# Substitutions in a nanobody against Fibrobacter RsfS

The nanobody covered a stretch of β-sheet on the ribosomal silencing factor RsfS from Fibrobacter, along with neighboring loops and helices. This surface combined a tryptophan and other hydrophobic side chains with acidic and basic groups. All structures and outcomes here were computed, and none was measured.

Target sequence: MTTRNDLPESIQLGASILFELRAQDVQLIDLRGIKDVTDYFLVATCESEAQMQAILNELHKEFKANKVPTLGVEYKEGVRWAVFDAGMDLMVHLFEEEKRAEISLDRLYADGKIEELNEEDFVREATKKSGDDNELV

Starting nanobody: QVQLQESGGGLVQPGGSLRLSCAASGFTFSDYFMYWVRQAPEKGLEWVSTILPLTLRTYYKDSVKGRFTVSRDNAKNTLYLQMNSLKPEDAAQYYCATDSDSGSPYDYRGQGTQVTVSS

Modelled complex:
Amino acid sequence: MTTRNDLPESIQLGASILFELRAQDVQLIDLRGIKDVTDYFLVATCESEAQMQAILNELHKEFKANKVPTLGVEYKEGVRWAVFDAGMDLMVHLFEEEKRAEISLDRLYADGKIEELNEEDFVREATKKSGDDNELV
Amino acid sequence: QVQLQESGGGLVQPGGSLRLSCAASGFTFSDYFMYWVRQAPEKGLEWVSTILPLTLRTYYKDSVKGRFTVSRDNAKNTLYLQMNSLKPEDAAQYYCATDSDSGSPYDYRGQGTQVTVSS
């Protein structure tokens, strides 16, 4: 549960995971009524490939546990752009900083509603225990 | 052992069309983001288009959106770029590319194919 109850649960979950794993410059792009590819993008910067992999793994794990359908994960070792694709609900775009500036999704989709997200709005009860909701590993 | 070979460039008039092809080998093509990038004289590499390997979603630089269409055939290890409504500013050496873990963007790319647009 986050303080952004106005957002779909999938967005709340995706943003919480991004912040818990220390992604930077998290943006939400609302595409509803403008594009039919998906309703939302979450866009974030990662400082390392290891961080990118950790976020993708946690997204996959938690979206599966919460029964949010996913189409797949677009990632290969050495890339600087990865996509977690939850179909019509959400696409999570993870970038290395220079690649993010080159592609500039916020410019490409400027006709959408763009919002910079704040970490304090996406704190979950379980994350107050440093990720205890799956801690038996 | 990674090989990328571009073809299909040439001379066209403004408003004309070209279809570029890229044959890939030496890696599992169907796992990789594939890019078209271009280089005009006295300029650096410029990103043009990306196609994702699994969902086949496509992304375009603003200046080519609506005119260019990227596609791939994972069974044939081939990447394509359909270029319509060509402008003089599209003239460049075009490269098929992917990123590697060696740290430099577009490290794996071919020799390129030249697109010339006469005005």
């Amino acid at each position: 549960m986050t303080t952004r109850n106005d957002l779909p649960e999938s967005i709340q979950l995706g943003a919480s995971i991004l912040f818990e794993l220390r992604a930077q410059d998290v943006q939400l792009i609302d595409l509803r009524g403008i594009k039919d590819v998906t309703d939302y993008f979450l866009v974030a910067t990662c400082e390392s490939e290891a961080q990118m992999q950790a976020i993708l793994n946690e997204l996959h794990k938690e979206f599966k546990a919460n029964k949010v359908p996913t189409l797949g994960v677009e990632y290969k070792e050495g890339v600087r752009w990865a996509v977690f694709d939850a179909g019509m609900d959400l696409m999570v775009h993870l970038f290395e900083e220079e690649k993010r500036a080159e592609i500039s999704l916020d410019r490409l989709y400027a006709d959408g509603k763009i919002e910079e997200l704040n970490e304090e709005d996406f704190v979950r009860e379980a994350t107050k225990k440093s990720g205890d909701d799956n801690e038996l590993v | 052992q990674v090989q990328l070979q571009e073809s299909g460039g040439g001379l066209v008039q403004p408003g004309g069309s070209l279809r570029l092809s890229c044959a890939a080998s030496g890696f599992t093509f169907s796992d990789y983001f594939m890019y078209w990038v271009r280089q005009a004289p006295e300029k650096g590499l410029e990103w043009v288009s990306t196609i994702l390997p699994l969902t086949l979603r496509t992304y375009y630089k603003d200046s080519v959106k609506g005119r260019f269409t990227v596609s791939r055939d994972n069974a044939k290890n081939t990447l394509y770029l359909q270029m319509n409504s060509l402008k003089p500013e599209d003239a460049a050496q075009y490269y098929c590319a992917t990123d590697s873990d060696s740290g430099s963007p577009y490290d794996y790319r071919g020799q390129g194919t030249q697109v010339t647009v006469s005005s």

Numbering runs sequentially along each chain, without an antibody scheme. Initially, the binder's CDR1 met target Glu74, Lys76 and Trp81, CDR2 lay across the sheet, and CDR3 reached target Arg80, Lys99 and Glu102. Each round made a substitution in the working design, the best nanobody up to that point.

## Round 1: Tyr32Thr

Tyr32Thr scored level with the starting design and was not kept. In CDR1, ring packing against target Lys76 gave way to a hydrogen bond with the same lysine, while binder Tyr59 lost contact with target Leu105. The gain and losses may have cancelled.

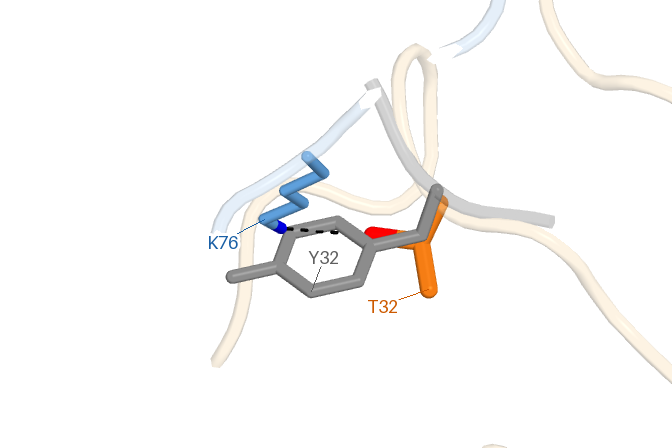
Tyr32Thr beside target Lys76, with the old side chain gray, the new one orange and target residues blue. Throughout, dashed lines are the polar contacts of just the one model drawn; the text goes by what most predictions agree on, which may be fewer bonds.

## Round 2: Tyr59Phe

Tyr59Phe was favored by the calculation and entered the working design. Either ring at this CDR2 position rested against target Trp81, His93 and Leu105, so the contacts did not explain the gain. Removing the hydroxyl may have suited these largely hydrophobic surroundings.

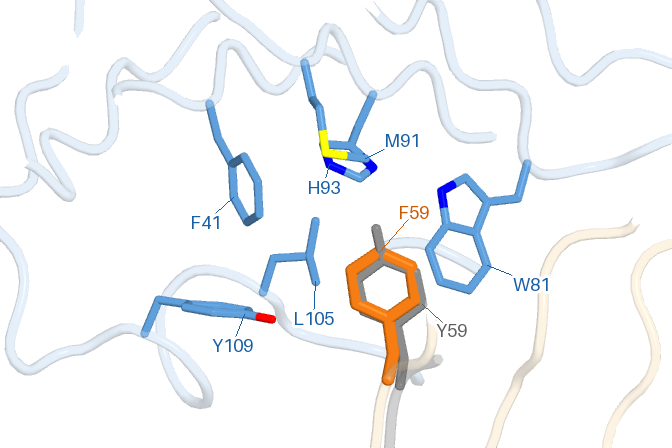
Tyr59Phe among target Phe41, Trp81, His93 and Leu105.

## Round 3: Phe59Met

Phe59Met scored far below the working design. Phenylalanine had nestled against target Trp81, His93 and Leu105, but the variant could not be placed reliably. A flexible chain was perhaps a poor replacement for a flat ring.

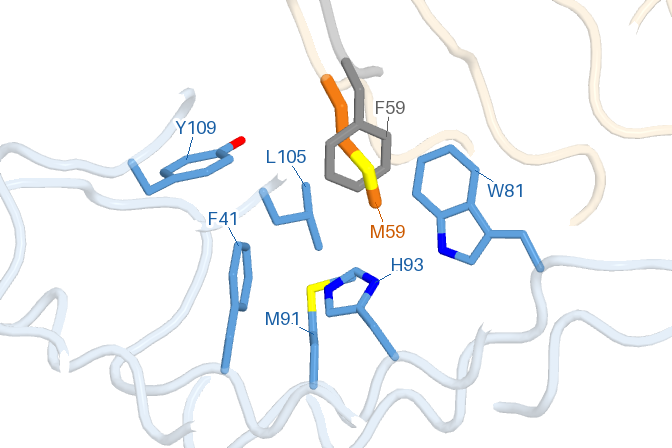
Phe59Met with target Trp81, His93 and Leu105.

## Round 4: Gly103Asp

Gly103Asp was predicted to boost binding and was carried forward. The glycine backbone had hydrogen-bonded to target Arg80, whereas aspartate found no lasting partner. Elsewhere, binder Ser102 gained a backbone-to-backbone hydrogen bond with target Gly78, and binder Phe59 reached target Tyr109. The benefit was probably indirect, since replacing a flexible glycine could have reshaped CDR3.

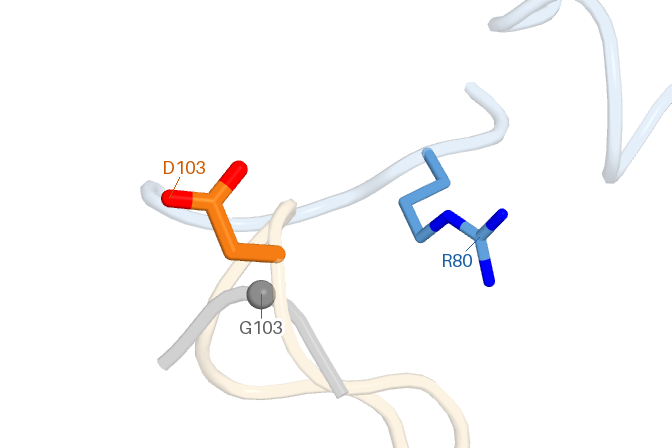
Gly103Asp near target Arg80.

## Round 5: Phe59Tyr

The calculation strongly disfavored the reversion Phe59Tyr. Tyrosine kept target Trp81 and His93 but lost Leu105 and Tyr109, and binder Leu54 came off target Gly72. As in round 2, the hydroxyl seemed unwelcome, although the gap was larger with binder Asp103 present.

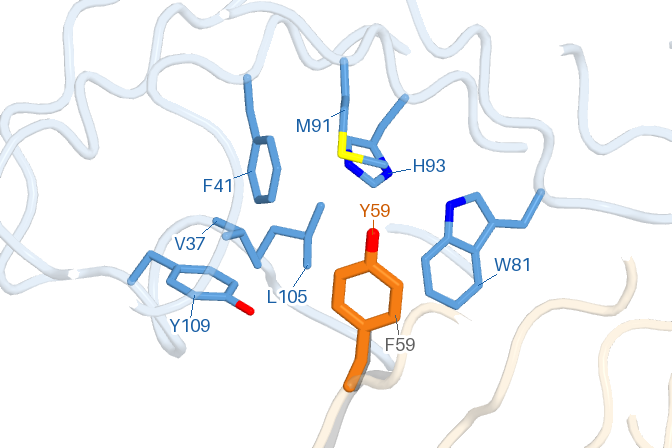
Phe59Tyr among target Trp81, His93, Leu105 and Tyr109.

## Round 6: Tyr106Asn

Tyr106Asn was predicted to diminish binding sharply. The CDR3 tyrosine had hydrogen-bonded to target Lys99 and Glu102 and leaned on the latter. Asparagine, probably too short to reach, held no stable contact. The Ser102 bond to target Gly78 and Leu54 packing on target Gly72 also went, though binder Lys65 gained a hydrogen bond to the backbone of target Leu108.

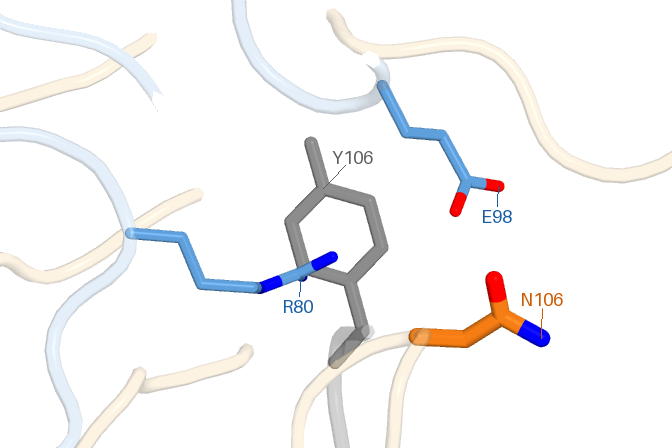
Tyr106Asn with target Arg80 and Glu98, the old binder superimposed on the new pose.

## Round 7: Pro53His

Pro53His scored above the working design and joined Phe59 and Asp103 in it. Histidine preserved proline's packing against target Glu74 and added a backbone hydrogen bond to it. Proline lacks an amide hydrogen, so supplying one beside a carboxylate plausibly helped. Binder Asp99 also gained a salt bridge with target Arg80.

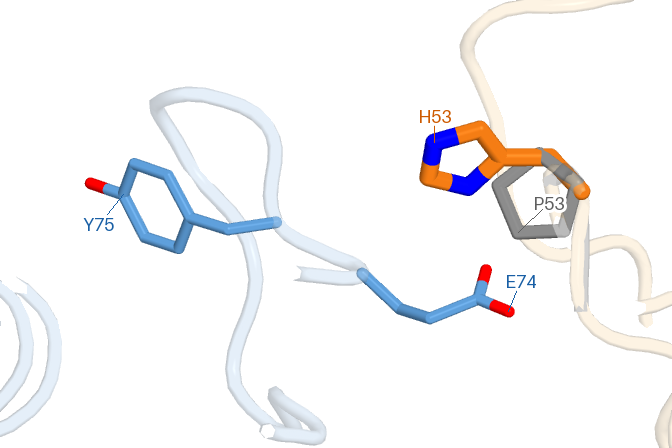
Pro53His beside target Glu74 and Tyr75.

## Round 8: Asp99Ser

Asp99Ser was heavily disfavored by the calculation. The CDR3 aspartate had formed salt bridges with target Arg80 and Lys99, which neutral serine cannot do. Loss of charge was the likely cause, but the variant gave no trustworthy pose to inspect.

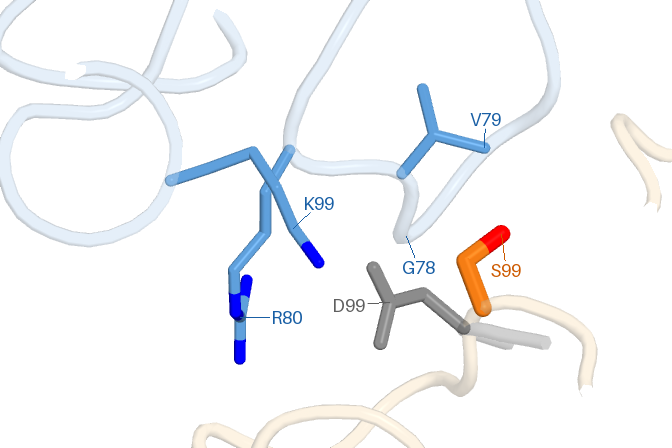
Asp99Ser with target Arg80 and Lys99.

## Round 9: Ser100Asp

With Ser100Asp, the nanobody scored below the working design. Both residues only grazed target Glu77 and Gly78, and aspartate also brushed target Val79. Binder Ser102 lost its bond to target Gly78, and binder Pro105 its packing on target Arg80. Extra negative charge near target Glu77 may have disturbed these CDR3 loop contacts.

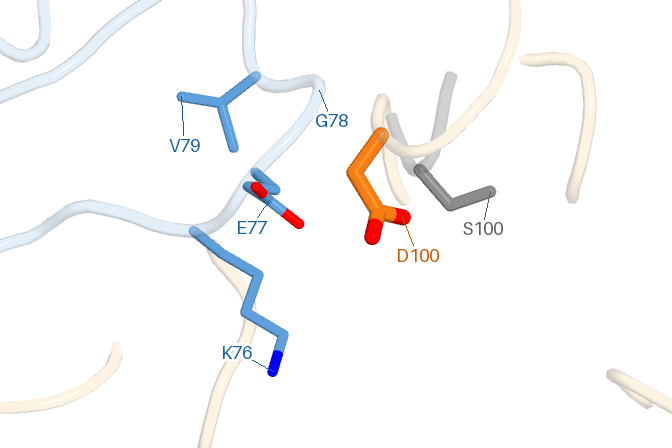
Ser100Asp near target Glu77, Gly78 and Val79.

## Round 10: Arg57Tyr

A large drop in binding was predicted for Arg57Tyr. Tyrosine retained contact with target Met91 and added Val37, but gave up arginine's salt bridge to target Asp85. The Ser102 and Pro105 loop contacts also disappeared, with binder Asp101 taking over at target Gly78. Added packing apparently could not replace the charge pair.

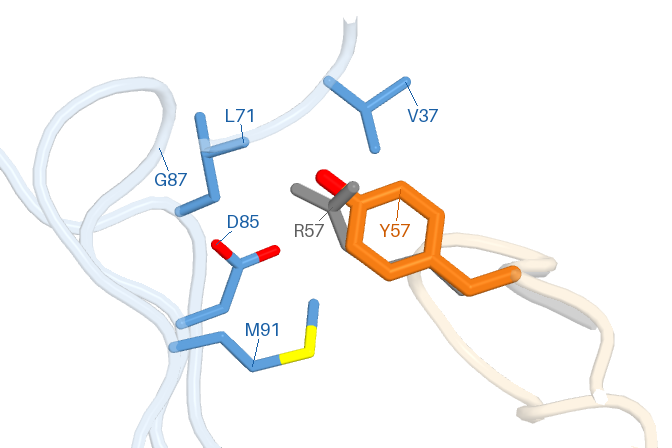
Arg57Tyr among target Val37, Asp85 and Met91.

## Round 11: Leu54Phe

Leu54Phe was disfavored by the calculation. Phenylalanine still touched target Gly72 and kept the backbone hydrogen bond to target Glu74, but no longer lay against that glutamate. The rigid ring may have followed the strand less closely than leucine.

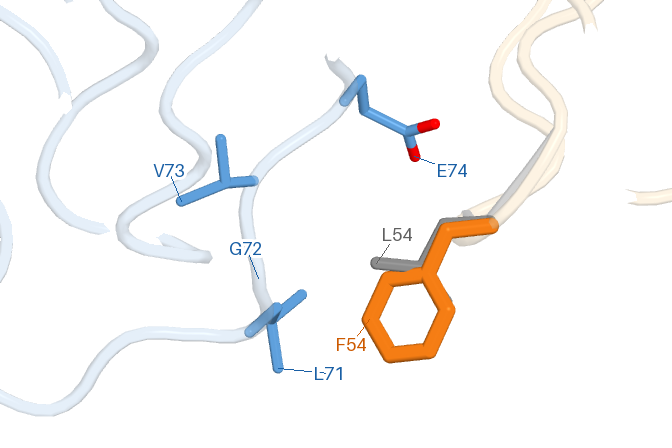
Leu54Phe along target Gly72, Val73 and Glu74.

## Round 12: Thr55Asn

Thr55Asn scored far below the working design. The backbone bond to target Glu74 survived, but threonine's side-chain hydrogen bond to it and its packing on target Glu74 and Asp85 were exchanged for a hydrogen bond to Asp85. Binder Phe33 left target Val83, and the Ser102 and Pro105 loop contacts were lost, with Ser102 bonding to target Arg80 instead. Threonine's hydroxyl and methyl seemed the closer fit here.

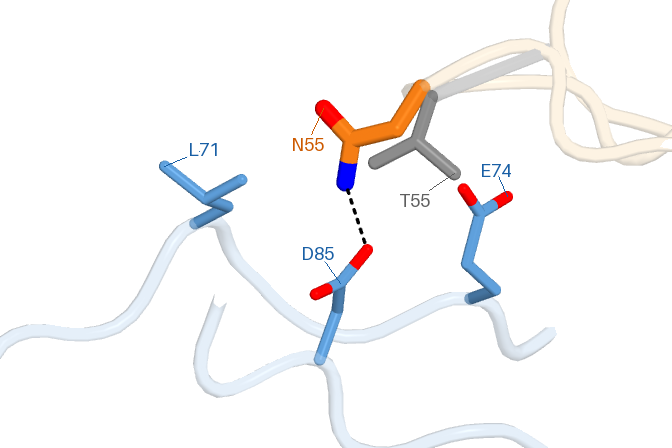
Thr55Asn with target Leu71, Glu74 and Asp85.

## Round 13: Leu54Lys

Leu54Lys was predicted to diminish binding greatly. Lysine kept the contacts with target Glu74 and hydrogen-bonded to the backbone of target Val73, but no longer covered target Gly72. Binder Asp99 lost its salt bridge and Pro105 its packing with target Arg80, to which binder Ser102 switched from target Gly78. Together with round 11, this suggested a preference for a compact hydrophobic side chain.

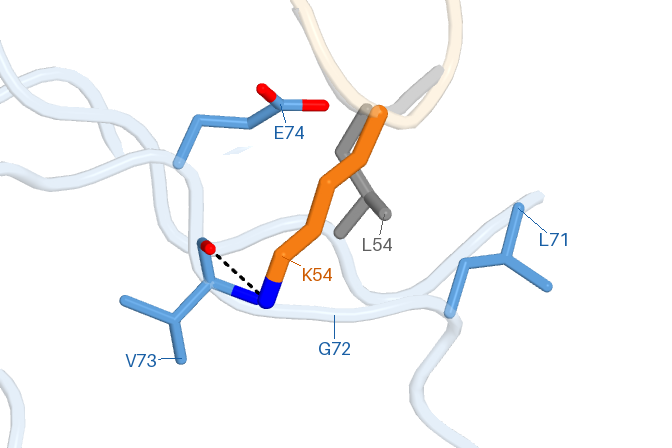
Leu54Lys beside target Gly72, Val73 and Glu74.

## Round 14: Phe59Leu

The calculation strongly disfavored Phe59Leu. Phenylalanine had spanned target Trp81, His93, Leu105 and Tyr109, whereas the leucine variant's placement was uncertain. As with methionine, hydrophobicity without an aromatic ring appeared insufficient.

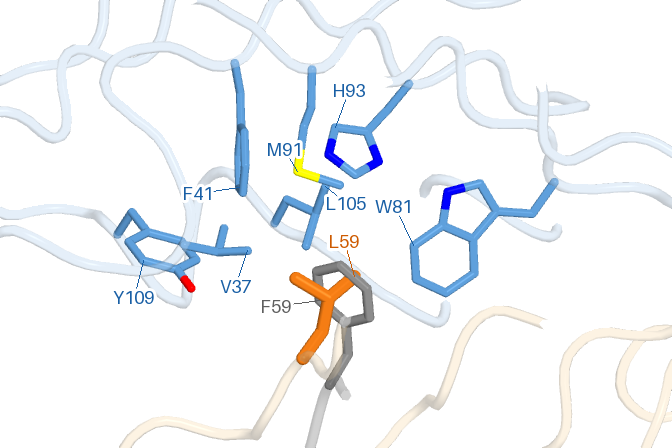
Phe59Leu with target Trp81, His93, Leu105 and Tyr109.

## Round 15: Tyr35His

Tyr35His left the nanobody scoring far below the working design. Tyrosine had rested on target Trp81, while histidine merely skimmed target Lys99, and the binder's Ser102 and Pro105 loop contacts went too. The smaller, more polar ring probably could not cover the tryptophan.

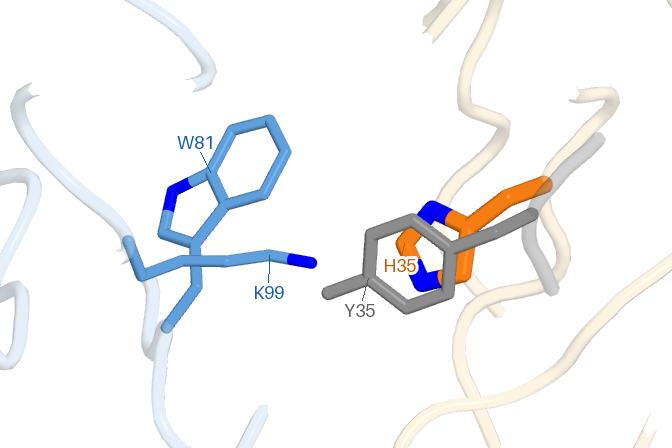
Tyr35His near target Trp81 and Lys99.

## Round 16: Leu52Ile

For Leu52Ile, predicted binding fell steeply. Leucine had fitted against target Glu74 and Val83, but no dependable pose emerged with its isomer. Branching nearer the backbone may have crowded CDR2, though no contacts were available to confirm this.

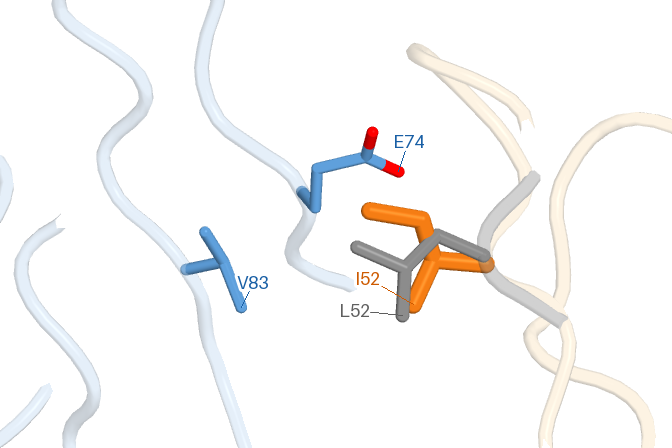
Leu52Ile with target Glu74 and Val83, the variant superimposed on the earlier design's pose.

## Round 17: His53Ser

His53Ser scored below the working design. Serine kept the backbone bond to target Glu74 and replaced histidine's packing with a side-chain hydrogen bond. Binder Arg57 gained a bond to the backbone of target Val37, while the Ser102 and Pro105 loop contacts were lost. Histidine's bulk therefore seemed useful alongside its backbone amide.

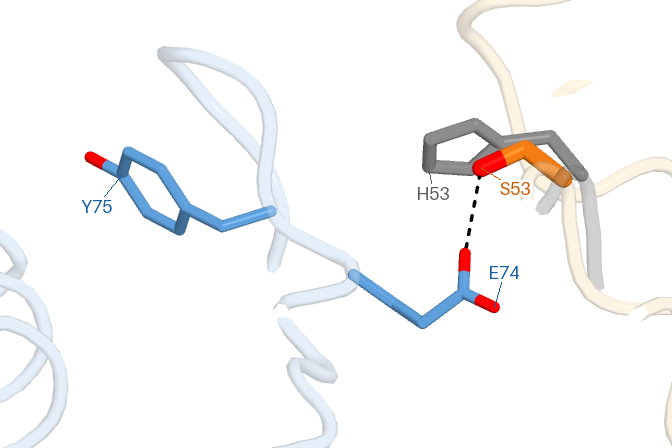
His53Ser beside target Glu74 and Tyr75.

## Round 18: Leu56Glu

Leu56Glu was predicted to diminish binding. Neither residue did more than brush target Glu74, so direct contacts explained little, although charge repulsion was possible. Binder Asp99 gained a hydrogen bond to the backbone of target Arg80. The Ser102 and Pro105 loop contacts vanished again, a change too common to attribute specifically to glutamate.

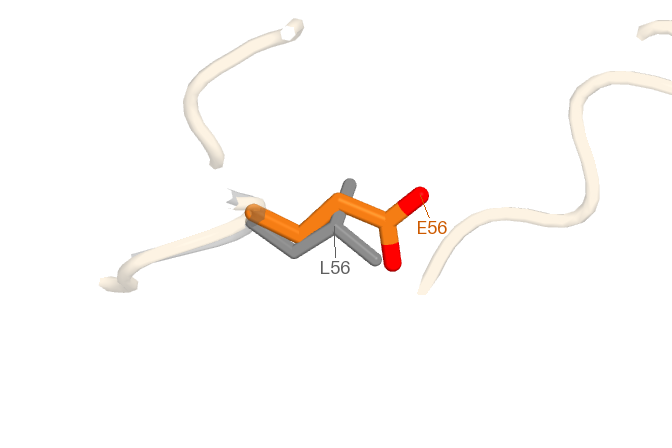
Leu56Glu, with no target residue near enough to draw.

## The design with Pro53His/Tyr59Phe/Gly103Asp

The best design carried Pro53His/Tyr59Phe/Gly103Asp. It scored far above the start, and its interface was predicted with confidence.

Final sequence: QVQLQESGGGLVQPGGSLRLSCAASGFTFSDYFMYWVRQAPEKGLEWVSTILHLTLRTFYKDSVKGRFTVSRDNAKNTLYLQMNSLKPEDAAQYYCATDSDSDSPYDYRGQGTQVTVSS

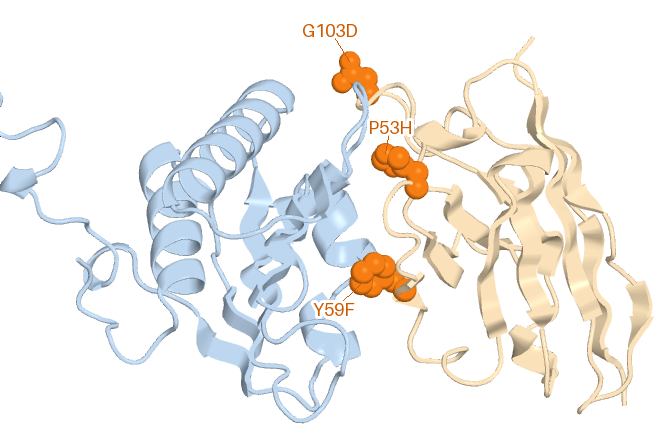
The final complex, with the target pale blue, the binder pale orange and the Pro53His/Tyr59Phe/Gly103Asp side chains as orange spheres.

## What the predictions favored on RsfS

Around target Trp81, the predictions favored aromatic cover from the binder: phenylalanine at 59 over tyrosine, methionine or leucine, and tyrosine at 35 over histidine. Binder Phe33, Trp47 and Thr50 also supplied packing at the interface but were never varied.

At target Glu74, they favored CDR2 backbone hydrogen bonds combined with close packing, using leucines at 52 and 54, histidine at 53 and threonine at 55. Other charged groups called for complementary partners: binder Arg57 for target Asp85, binder Asp99 for target Arg80 and Lys99, and the far-reaching hydroxyl of binder Tyr106 for target Lys99 and Glu102. Aspartate was preferred to glycine at binder position 103, probably for loop shape.

The predictions argued against removing those salt bridges, adding acids at binder positions 56 or 100 near target glutamates, and trading snug CDR2 packing for a new hydrogen bond. Even a change of branching at position 52 carried a large predicted cost.